The site on this cobalamin-binding protein from Bacillota posed a mixed chemical problem. Exposed methionines, prolines and aromatic rings lay among acidic side chains and loops with accessible backbone groups, so a binder had to cover nonpolar surface while satisfying the polar groups around it. All structures and effects reported here came from a predictive model, and real binding may differ.

Target sequence: MMGQKEELMGKLAEAVVEMDIAAVEAKCHEALEAGIPAFEAITDGLSAGMKKVGELWNNMEIFMPEVMGSVDAYYAGLKILKPEIKQNEKTSYLATVVMGTIWGDIHSVGKDVAIPVFEGENFKVIDLGLDVPVEKYIEAIKEHQADFVGLGTYMSETFLHVKDCVEEFKKAGIRDQVFVICGGPAVDSDFAKEMGADDAWNDAWEAVAGMKKLIAQHG

Starting minibinder (94 residues): SKQRKKARVLSYVLLDLAKKNGLIPDTDDEKSDRNEFNNYLESYVMKSSDDMYKIEDEIYDKVSEKYGEDFFEKAYDDDGKLDKDKAKEYVKAL

Computed backbone of the complex, before any changes:
Amino acid sequence: MMGQKEELMGKLAEAVVEMDIAAVEAKCHEALEAGIPAFEAITDGLSAGMKKVGELWNNMEIFMPEVMGSVDAYYAGLKILKPEIKQNEKTSYLATVVMGTIWGDIHSVGKDVAIPVFEGENFKVIDLGLDVPVEKYIEAIKEHQADFVGLGTYMSETFLHVKDCVEEFKKAGIRDQVFVICGGPAVDSDFAKEMGADDAWNDAWEAVAGMKKLIAQHG
Amino acid sequence: SKQRKKARVLSYVLLDLAKKNGLIPDTDDEKSDRNEFNNYLESYVMKSSDDMYKIEDEIYDKVSEKYGEDFFEKAYDDDGKLDKDKAKEYVKAL
């Protein structure tokens, strides 16, 4: 018989998969009332749900709007749990990612899906928002000692912007301290590498797999 | 869940609408067609999640006006499998 904590975390994950905001909120409150550490409820409940969403996505069982519904449920739960993380609670991140969309790009959906997917895989995400000037990336990379910088690129014209960002990172002396990754529906690895980035992926779950490989190979 | 069933039916309706309007390819390769659809949504339709929900609401309103508010439930058979031909029928309301 599964323990009460394991059952509750399973129900929380299921509620995320089912896009059920009310159920997620109820199960998050139940977890706190049961004394489950908030960070643990995030990882074993909310993030476990997003991993299941990734399986459905990879198996072509759901569409992007369904992914967005699960993301909304995830954030509803995070709003309850994140403030309850106690100072002495163990938090362990695989890496720190500074991310935003590159200058001239205001598409938020891909970034907003990527954040909970990365957080669910124990990445600490610093979200700079949209249309981010290179100076803000540099400041955030230094401030947070980022392992990755994610450049959201959703338009073909971002080609020059990626190259420009990499050149500014070199001028600032930080290019070798951070992996530069690109995301977007039209990017590919060869294009990103030509522009001076380390790699690129078309979806958030592929990006997690790639980022883990980069850590393992260089860490 | 009822929310997920609704979202899935609306996604198929939008997919078929995009194919009919020539916005994405209509091929026998379902994986390729789904990738093109998701890219189209992300690049041209959904600058934000609010945009997607507005589009879903518009489709829901128009389809429900013709087929009833429970149209998305009727798209599933007795075994709980989605009838994709219902999505093609619902496009006619658009």
């Amino acid at each position: 018989m599964m323990g009460q904590k394991e059952e509750l975390m399973g129900k929380l994950a299921e509620a995320v998969v089912e896009m059920d905001i009310a159920a997620v909120e109820a199960k998050c409150h139940e977890a706190l009332e049961a004394g489950i550490p908030a960070f643990e409820a995030i990882t074993d409940g909310l993030s476990a749900g997003m991993k299941k969403v990734g399986e459905l996505w990879n198996n072509m069982e759901i569409f992007m709007p369904e992914v967005m519904g699960s993301v909304d449920a995830y954030y509803a739960g995070l709003k309850i749990l994140k403030p309850e993380i106690k100072q002495n609670e163990k938090t362990s991140y695989l890496a720190t990612v500074v991310m935003g969309t590159i200058w001239g790009d205001i598409h938020s959906v891909g970034k907003d899906v990527a954040i909970p997917v990365f957080e669910g895989e124990n990445f600490k995400v610093i979200d700079l928002g949209l249309d981010v000037p290179v100076e803000k990336y540099i400041e955030a990379i230094k401030e947070h000692q980022a392992d990755f910088v994610g450049l959201g690129t959703y338009m073909s014209e971002t080609f020059l912007h990626v190259k420009d960002c990499v050149e500014e990172f070199k001028k600032a002396g930080i290019r070798d301290q951070v992996f530069v990754i690109c995301g977007g529906p039209a990017v590919d690895s060869d294009f990103a590498k030509e522009m001076g980035a380390d790699d690129a992926w078309n979806d958030a779950w592929e990006a997690v797999a790639g980022m883990k490989k980069l850590i393992a190979q260089h860490g | 869940s009822k929310q997920r069933k609704k979202a899935r039916v609306l996604s198929y309706v939008l997919l078929d609408l995009a194919k009919k309007n020539g916005l994405i390819p209509d091929t026998d390769d379902e994986k390729s067609d789904r990738n093109e659809f998701n890219n189209y949504l992300e690049s041209y339709v959904m600058k934000s999640s609010d945009d997607m929900y507005k589009i879903e609401d518009e489709i829901y309103d128009k389809v429900s006006e013709k087929y009833g508010e429970d149209f998305f439930e009727k798209a599933y058979d007795d075994d709980g499998k989605l009838d994709k031909d219902k999505a093609k029928e619902y496009v006619k309301a658009l």

In the starting model, the binder's N-terminus and first helix met target E18, M19, F63 and E66. Its second helix ran across the target's M60–P65 stretch toward Y154 and P185, the following loop reached S108 and V109, and its third helix touched P65 and D72. Each step applied several substitutions to the incumbent, the best design up to that point.

Step 1 combined R34Q, N39H and Y53A, and predicted binding was greatly reduced. Binder R34 had hydrogen-bonded to the backbone of target M60 and I62, N39 had rested on P185, and Y53 had hydrogen-bonded to D72. The variant had no reliable bound arrangement. Alanine could not supply the tyrosine's hydrogen bond, but the loss could not be assigned to one substitution.

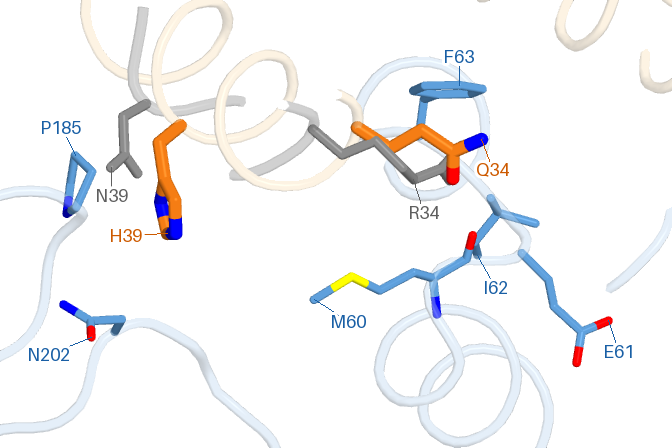
R34Q and N39H near target M60–F63, P185 and N202, with old side chains in gray, new ones in orange and target residues in blue. These views use one predicted model apiece and draw its polar contacts as dashes; only those that persist from model to model count as bonds in the text.

With R34H, E42M and E56F, step 2 gave a design more likely to bind, by the model. H34 gave up the arginine's backbone hydrogen bonds but added target W57 to its contacts with M60 and F63. M42 lay against target M64 and Y154, where the glutamate had met Y154 and P185. F56 settled on target P65, which E56 had only grazed, and binder N38 gained contact with F63. Replacing charges with side chains suited to nonpolar surface plausibly explained the gain, and this design became the incumbent.

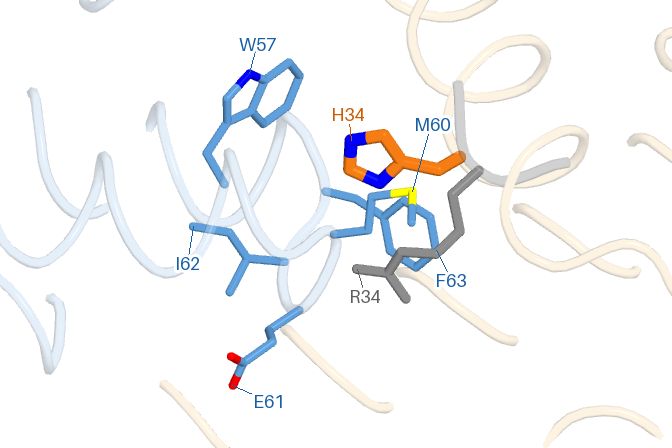
R34H beside target W57 and M60–F63.

Step 3 introduced Q3M, N39Q and M46Q, which together were predicted to be very harmful. Q46 gained contact with target H107 and a backbone hydrogen bond to S108, Q39 reached N202, and position 3 stayed marginal. Elsewhere, binder S1 lost its bond to the E18 backbone, A7 left M19, and Y53 no longer pressed against D72. The local gains may have come at the cost of the wider fit.

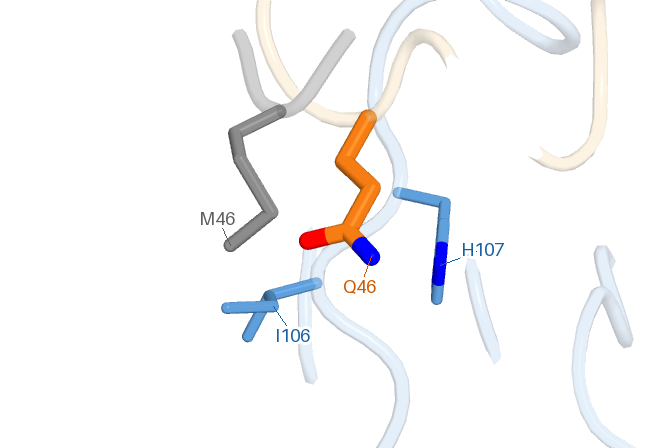
M46Q with target I106 and H107.

N38S, L41E and F56L followed in step 4 and left the design far less likely to bind, by the model. Serine at 38 kept contact with target W57 but lost F63 and the hydrogen bond to the M64 backbone, probably because it was too short. L41 had covered target P65, whereas E41 only brushed that area and brought a charge to a nonpolar patch. L56 still reached P65.

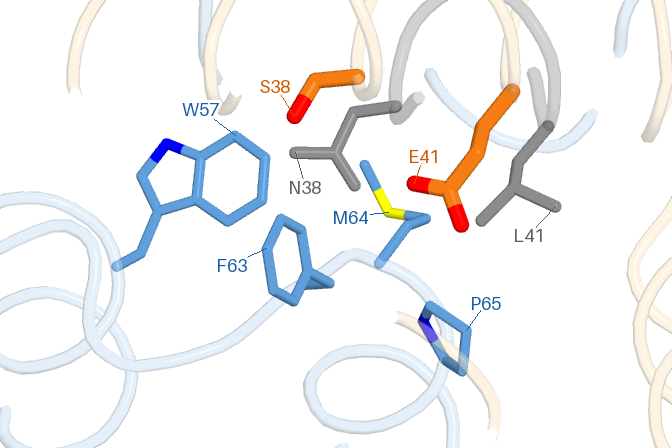
N38S and L41E with target W57 and F63–P65.

Predicted binding fell with the F37V, L41M, S48T and F56M substitutions of step 5. V37 still met target F63, M41 and M56 still met P65, and position 48 remained peripheral, although binder N38 lost its contact with F63. Because the partners changed so little, the decline suggested that side-chain size and shape mattered here as well as hydrophobicity.

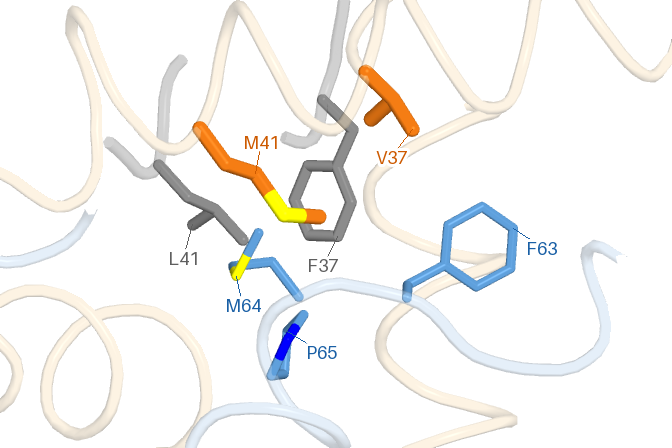
L41M and F37V with target F63–P65.

Step 6 brought R4Q, Y12A, N38R and F56Y, a set predicted to be severely harmful. In the incumbent, R4 formed a salt bridge with target E66 and a hydrogen bond to the V17 backbone, while Y12 lay on F63 and F56 on P65. The model could not place the variant with confidence. Neutralizing R4 and crowding an arginine into the N38 site by target W57 and M64 were both plausible causes.

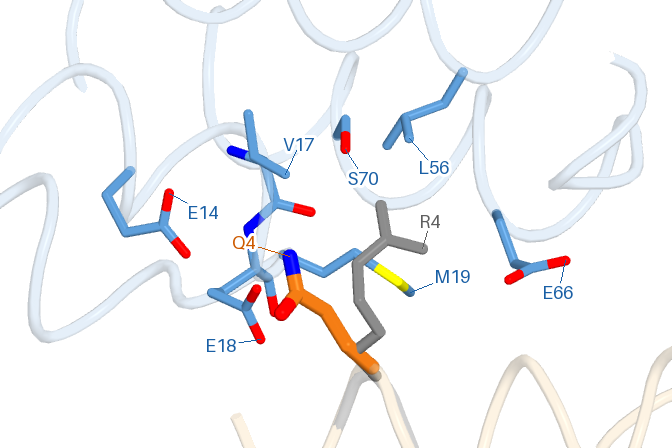
R4Q, with the variant overlaid on the earlier design's pose, near target V17, E18, M19 and E66.

The step 7 variant, carrying S1R, F37I and S43R, was less likely to bind, by the model. Binder S1 had formed hydrogen bonds with target E18, but R1 held no stable contact despite its complementary charge. I37 stayed on F63, and R43 gained a backbone hydrogen bond to H107 and contact with P185 and A186. These additions apparently did not offset the lost N-terminal bonds or the smaller side chain at 37.

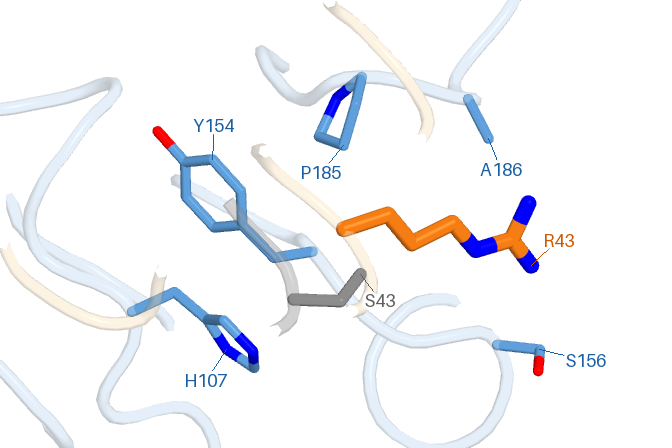
S43R with target H107, Y154, P185 and A186.

In step 8, Y12L, H34L and M42N sharply reduced predicted binding, and no dependable complex emerged. Y12 had touched target F63, H34 had fitted against W57, M60 and F63, and M42 had covered M64 and Y154. Leucine lacked the histidine's flat, polar ring, and asparagine was a short, polar replacement for methionine, so either could have disturbed the second helix's fit.

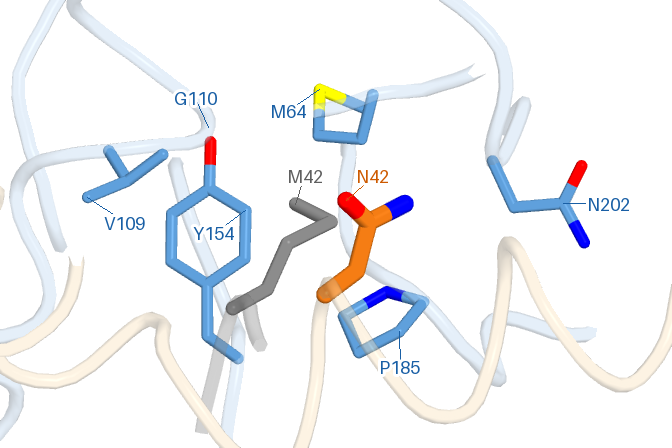
M42N among target M64, V109, Y154 and P185.

Step 9 tested R4E, F37E and M52K, and the design became much less likely to bind, by the model. Its position on the target was uncertain, but each substitution posed a chemical difficulty. R4E put a negative charge where arginine had paired with target E66. The other two placed charges where F37 had covered target F63 and M52 had covered P65 and M68.

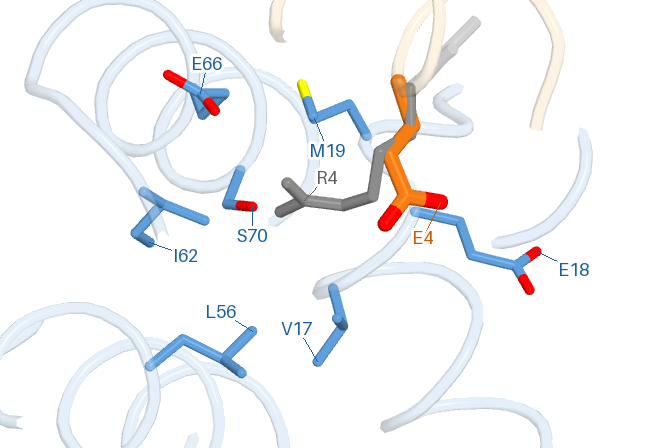
R4E near target V17, E18, M19 and E66.

E30D, S49D, M52K and Y53F, applied in step 10, were predicted to be strongly harmful. K52 exchanged the methionine's contacts with target P65 and M68 for a salt bridge to D72. F53, lacking a hydroxyl, lost the hydrogen bond to D72 and lay on M68 instead. Positions 30 and 49 contributed little before or after. Binder S11 gained a hydrogen bond to E66 and M46 reached Y154, but K47 lost its backbone bond to S108. The new salt bridge seemed a poor trade for the nonpolar cover and hydrogen bonds given up.

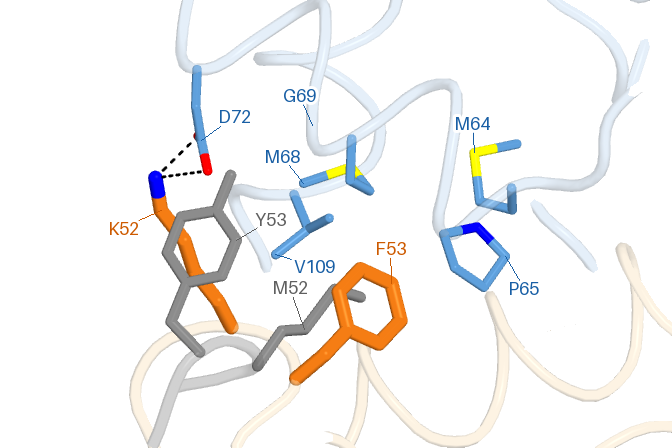
M52K and Y53F with target P65, M68 and D72.

Step 11 made the substitutions S43E, S49K and M52I, and predicted binding was essentially unchanged. E43 formed a backbone hydrogen bond with target H107. K49, replacing a serine that scarcely reached the target, lay on M68 and formed a salt bridge with D72. I52 kept P65 but lost M68, and binder M46 gained M64. Gains and losses may have cancelled, and the step 2 design remained the incumbent.

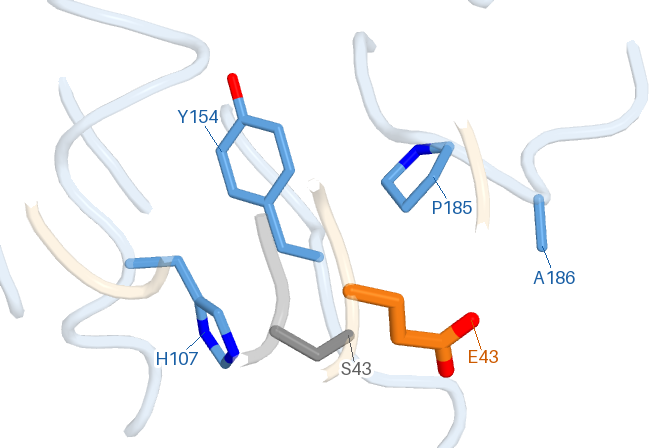
S43E with target H107, Y154, P185 and A186.

A large drop in predicted binding accompanied S1A, R4E and N38L in step 12, with no trustworthy placement of the binder. Alanine removed the hydroxyl that S1 had offered target E18, and glutamate again reversed the charge facing E66. Leucine resembled N38 in size, but its side chain could not hydrogen-bond to the target's M64 backbone.

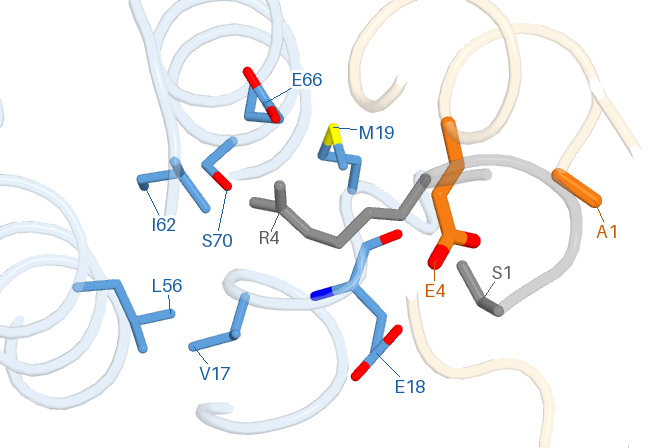
R4E and S1A near target V17, E18, M19 and E66.

For step 13, the substitutions were S1D, L15F, S48H and Y53R, and they were predicted to be highly harmful. The binding geometry was again unresolved. D1 would have faced the like charge of target E18, while F15 and H48 added bulk where the binder had only skimmed F63 and S108. Arginine could in principle have replaced Y53 as a partner for target D72, but any such benefit was not evident.

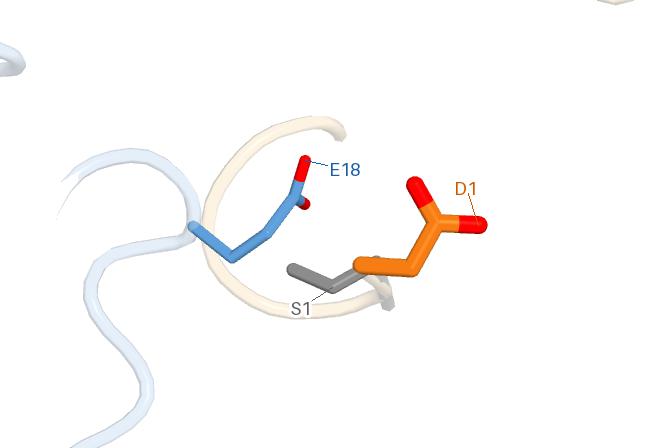
S1D beside target E18.

Step 14 joined A7M, F37A and M46R, and predicted binding was reduced. M7 extended the alanine's contact with target M19 to P65, and binder Q3 and L41 gained M19 and F63, respectively. A37 still touched F63, though with only a methyl group, and R46 merely grazed V109. Binder K47 lost its backbone bond to S108 and Y53 its packing against D72. Those losses and the missing ring at 37 may have outweighed the gains.

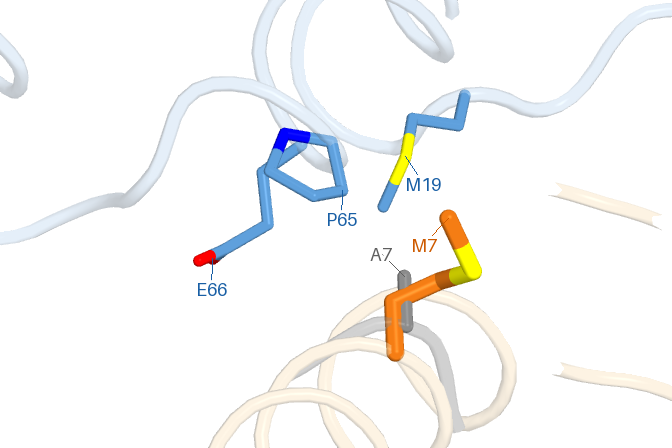
A7M with target M19, P65 and E66.

A7M, S11T, Y12N and K47Q improved predicted binding in step 15. M7 spanned target M19, P65 and E66, and T11, with its extra methyl group, added P65 to the serine's contact with F63. Q47 lay against target I106 and H107 and added a backbone-to-backbone hydrogen bond with S108, while binder E30 gained M60. N12 made no lasting contact, so the tyrosine's contact with F63 was dispensable in this combination. Broader coverage probably accounted for the improvement, and these substitutions were retained.

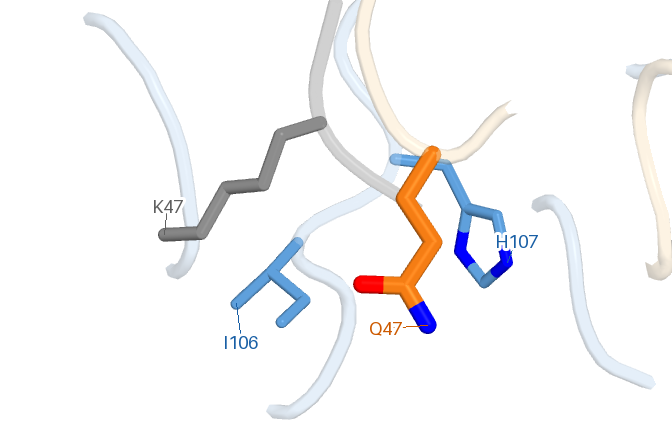
K47Q with target I106 and H107, the old binder overlaid on the new pose.

This was the best design overall, differing from the start by A7M, S11T, Y12N, R34H, E42M, K47Q and E56F. Its interface was modelled with confidence, and it was far more likely to bind than the starting design, by the model.

Final sequence: SKQRKKMRVLTNVLLDLAKKNGLIPDTDDEKSDHNEFNNYLMSYVMQSSDDMYKIFDEIYDKVSEKYGEDFFEKAYDDDGKLDKDKAKEYVKAL

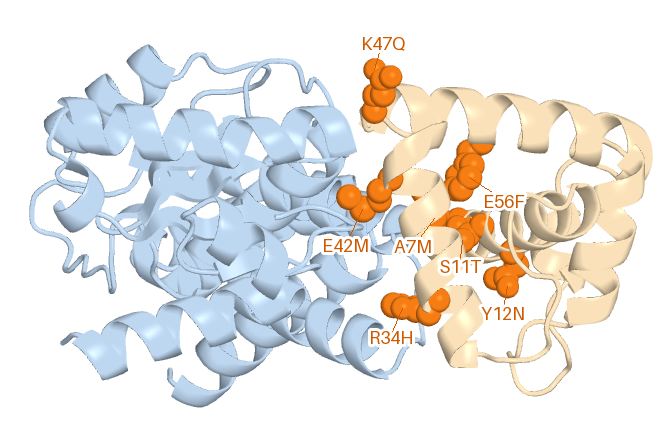
The final complex, with the target in pale blue, the binder in pale orange and side chains that differ from the start as orange spheres.

Although no substitution was tested alone, the predictions favored broad, largely nonpolar coverage of target F63, M64 and P65 and their surroundings. Binder F37 and F56 supplied aromatic rings, L41 and M52 supplied aliphatic bulk, and M7 and M42 reached across several target residues, with T11 adding contact at F63 and P65. H34 and N38 combined packing against target W57 and F63 with hydrogen bonds to the backbone of I62 and M64, respectively.

Around this center, the predictions favored specific polar partners: a serine at binder position 1 and an arginine at 4 for the acidic region around target E18, a tyrosine at 53 for D72, and a glutamine at 47 whose backbone paired with S108. They disfavored combinations that put acids near target E18 and E66, charged binder positions 37, 41 or 52, shrank F37, or replaced N38. Added salt bridges to target D72 brought no net predicted gain in the variants that formed them.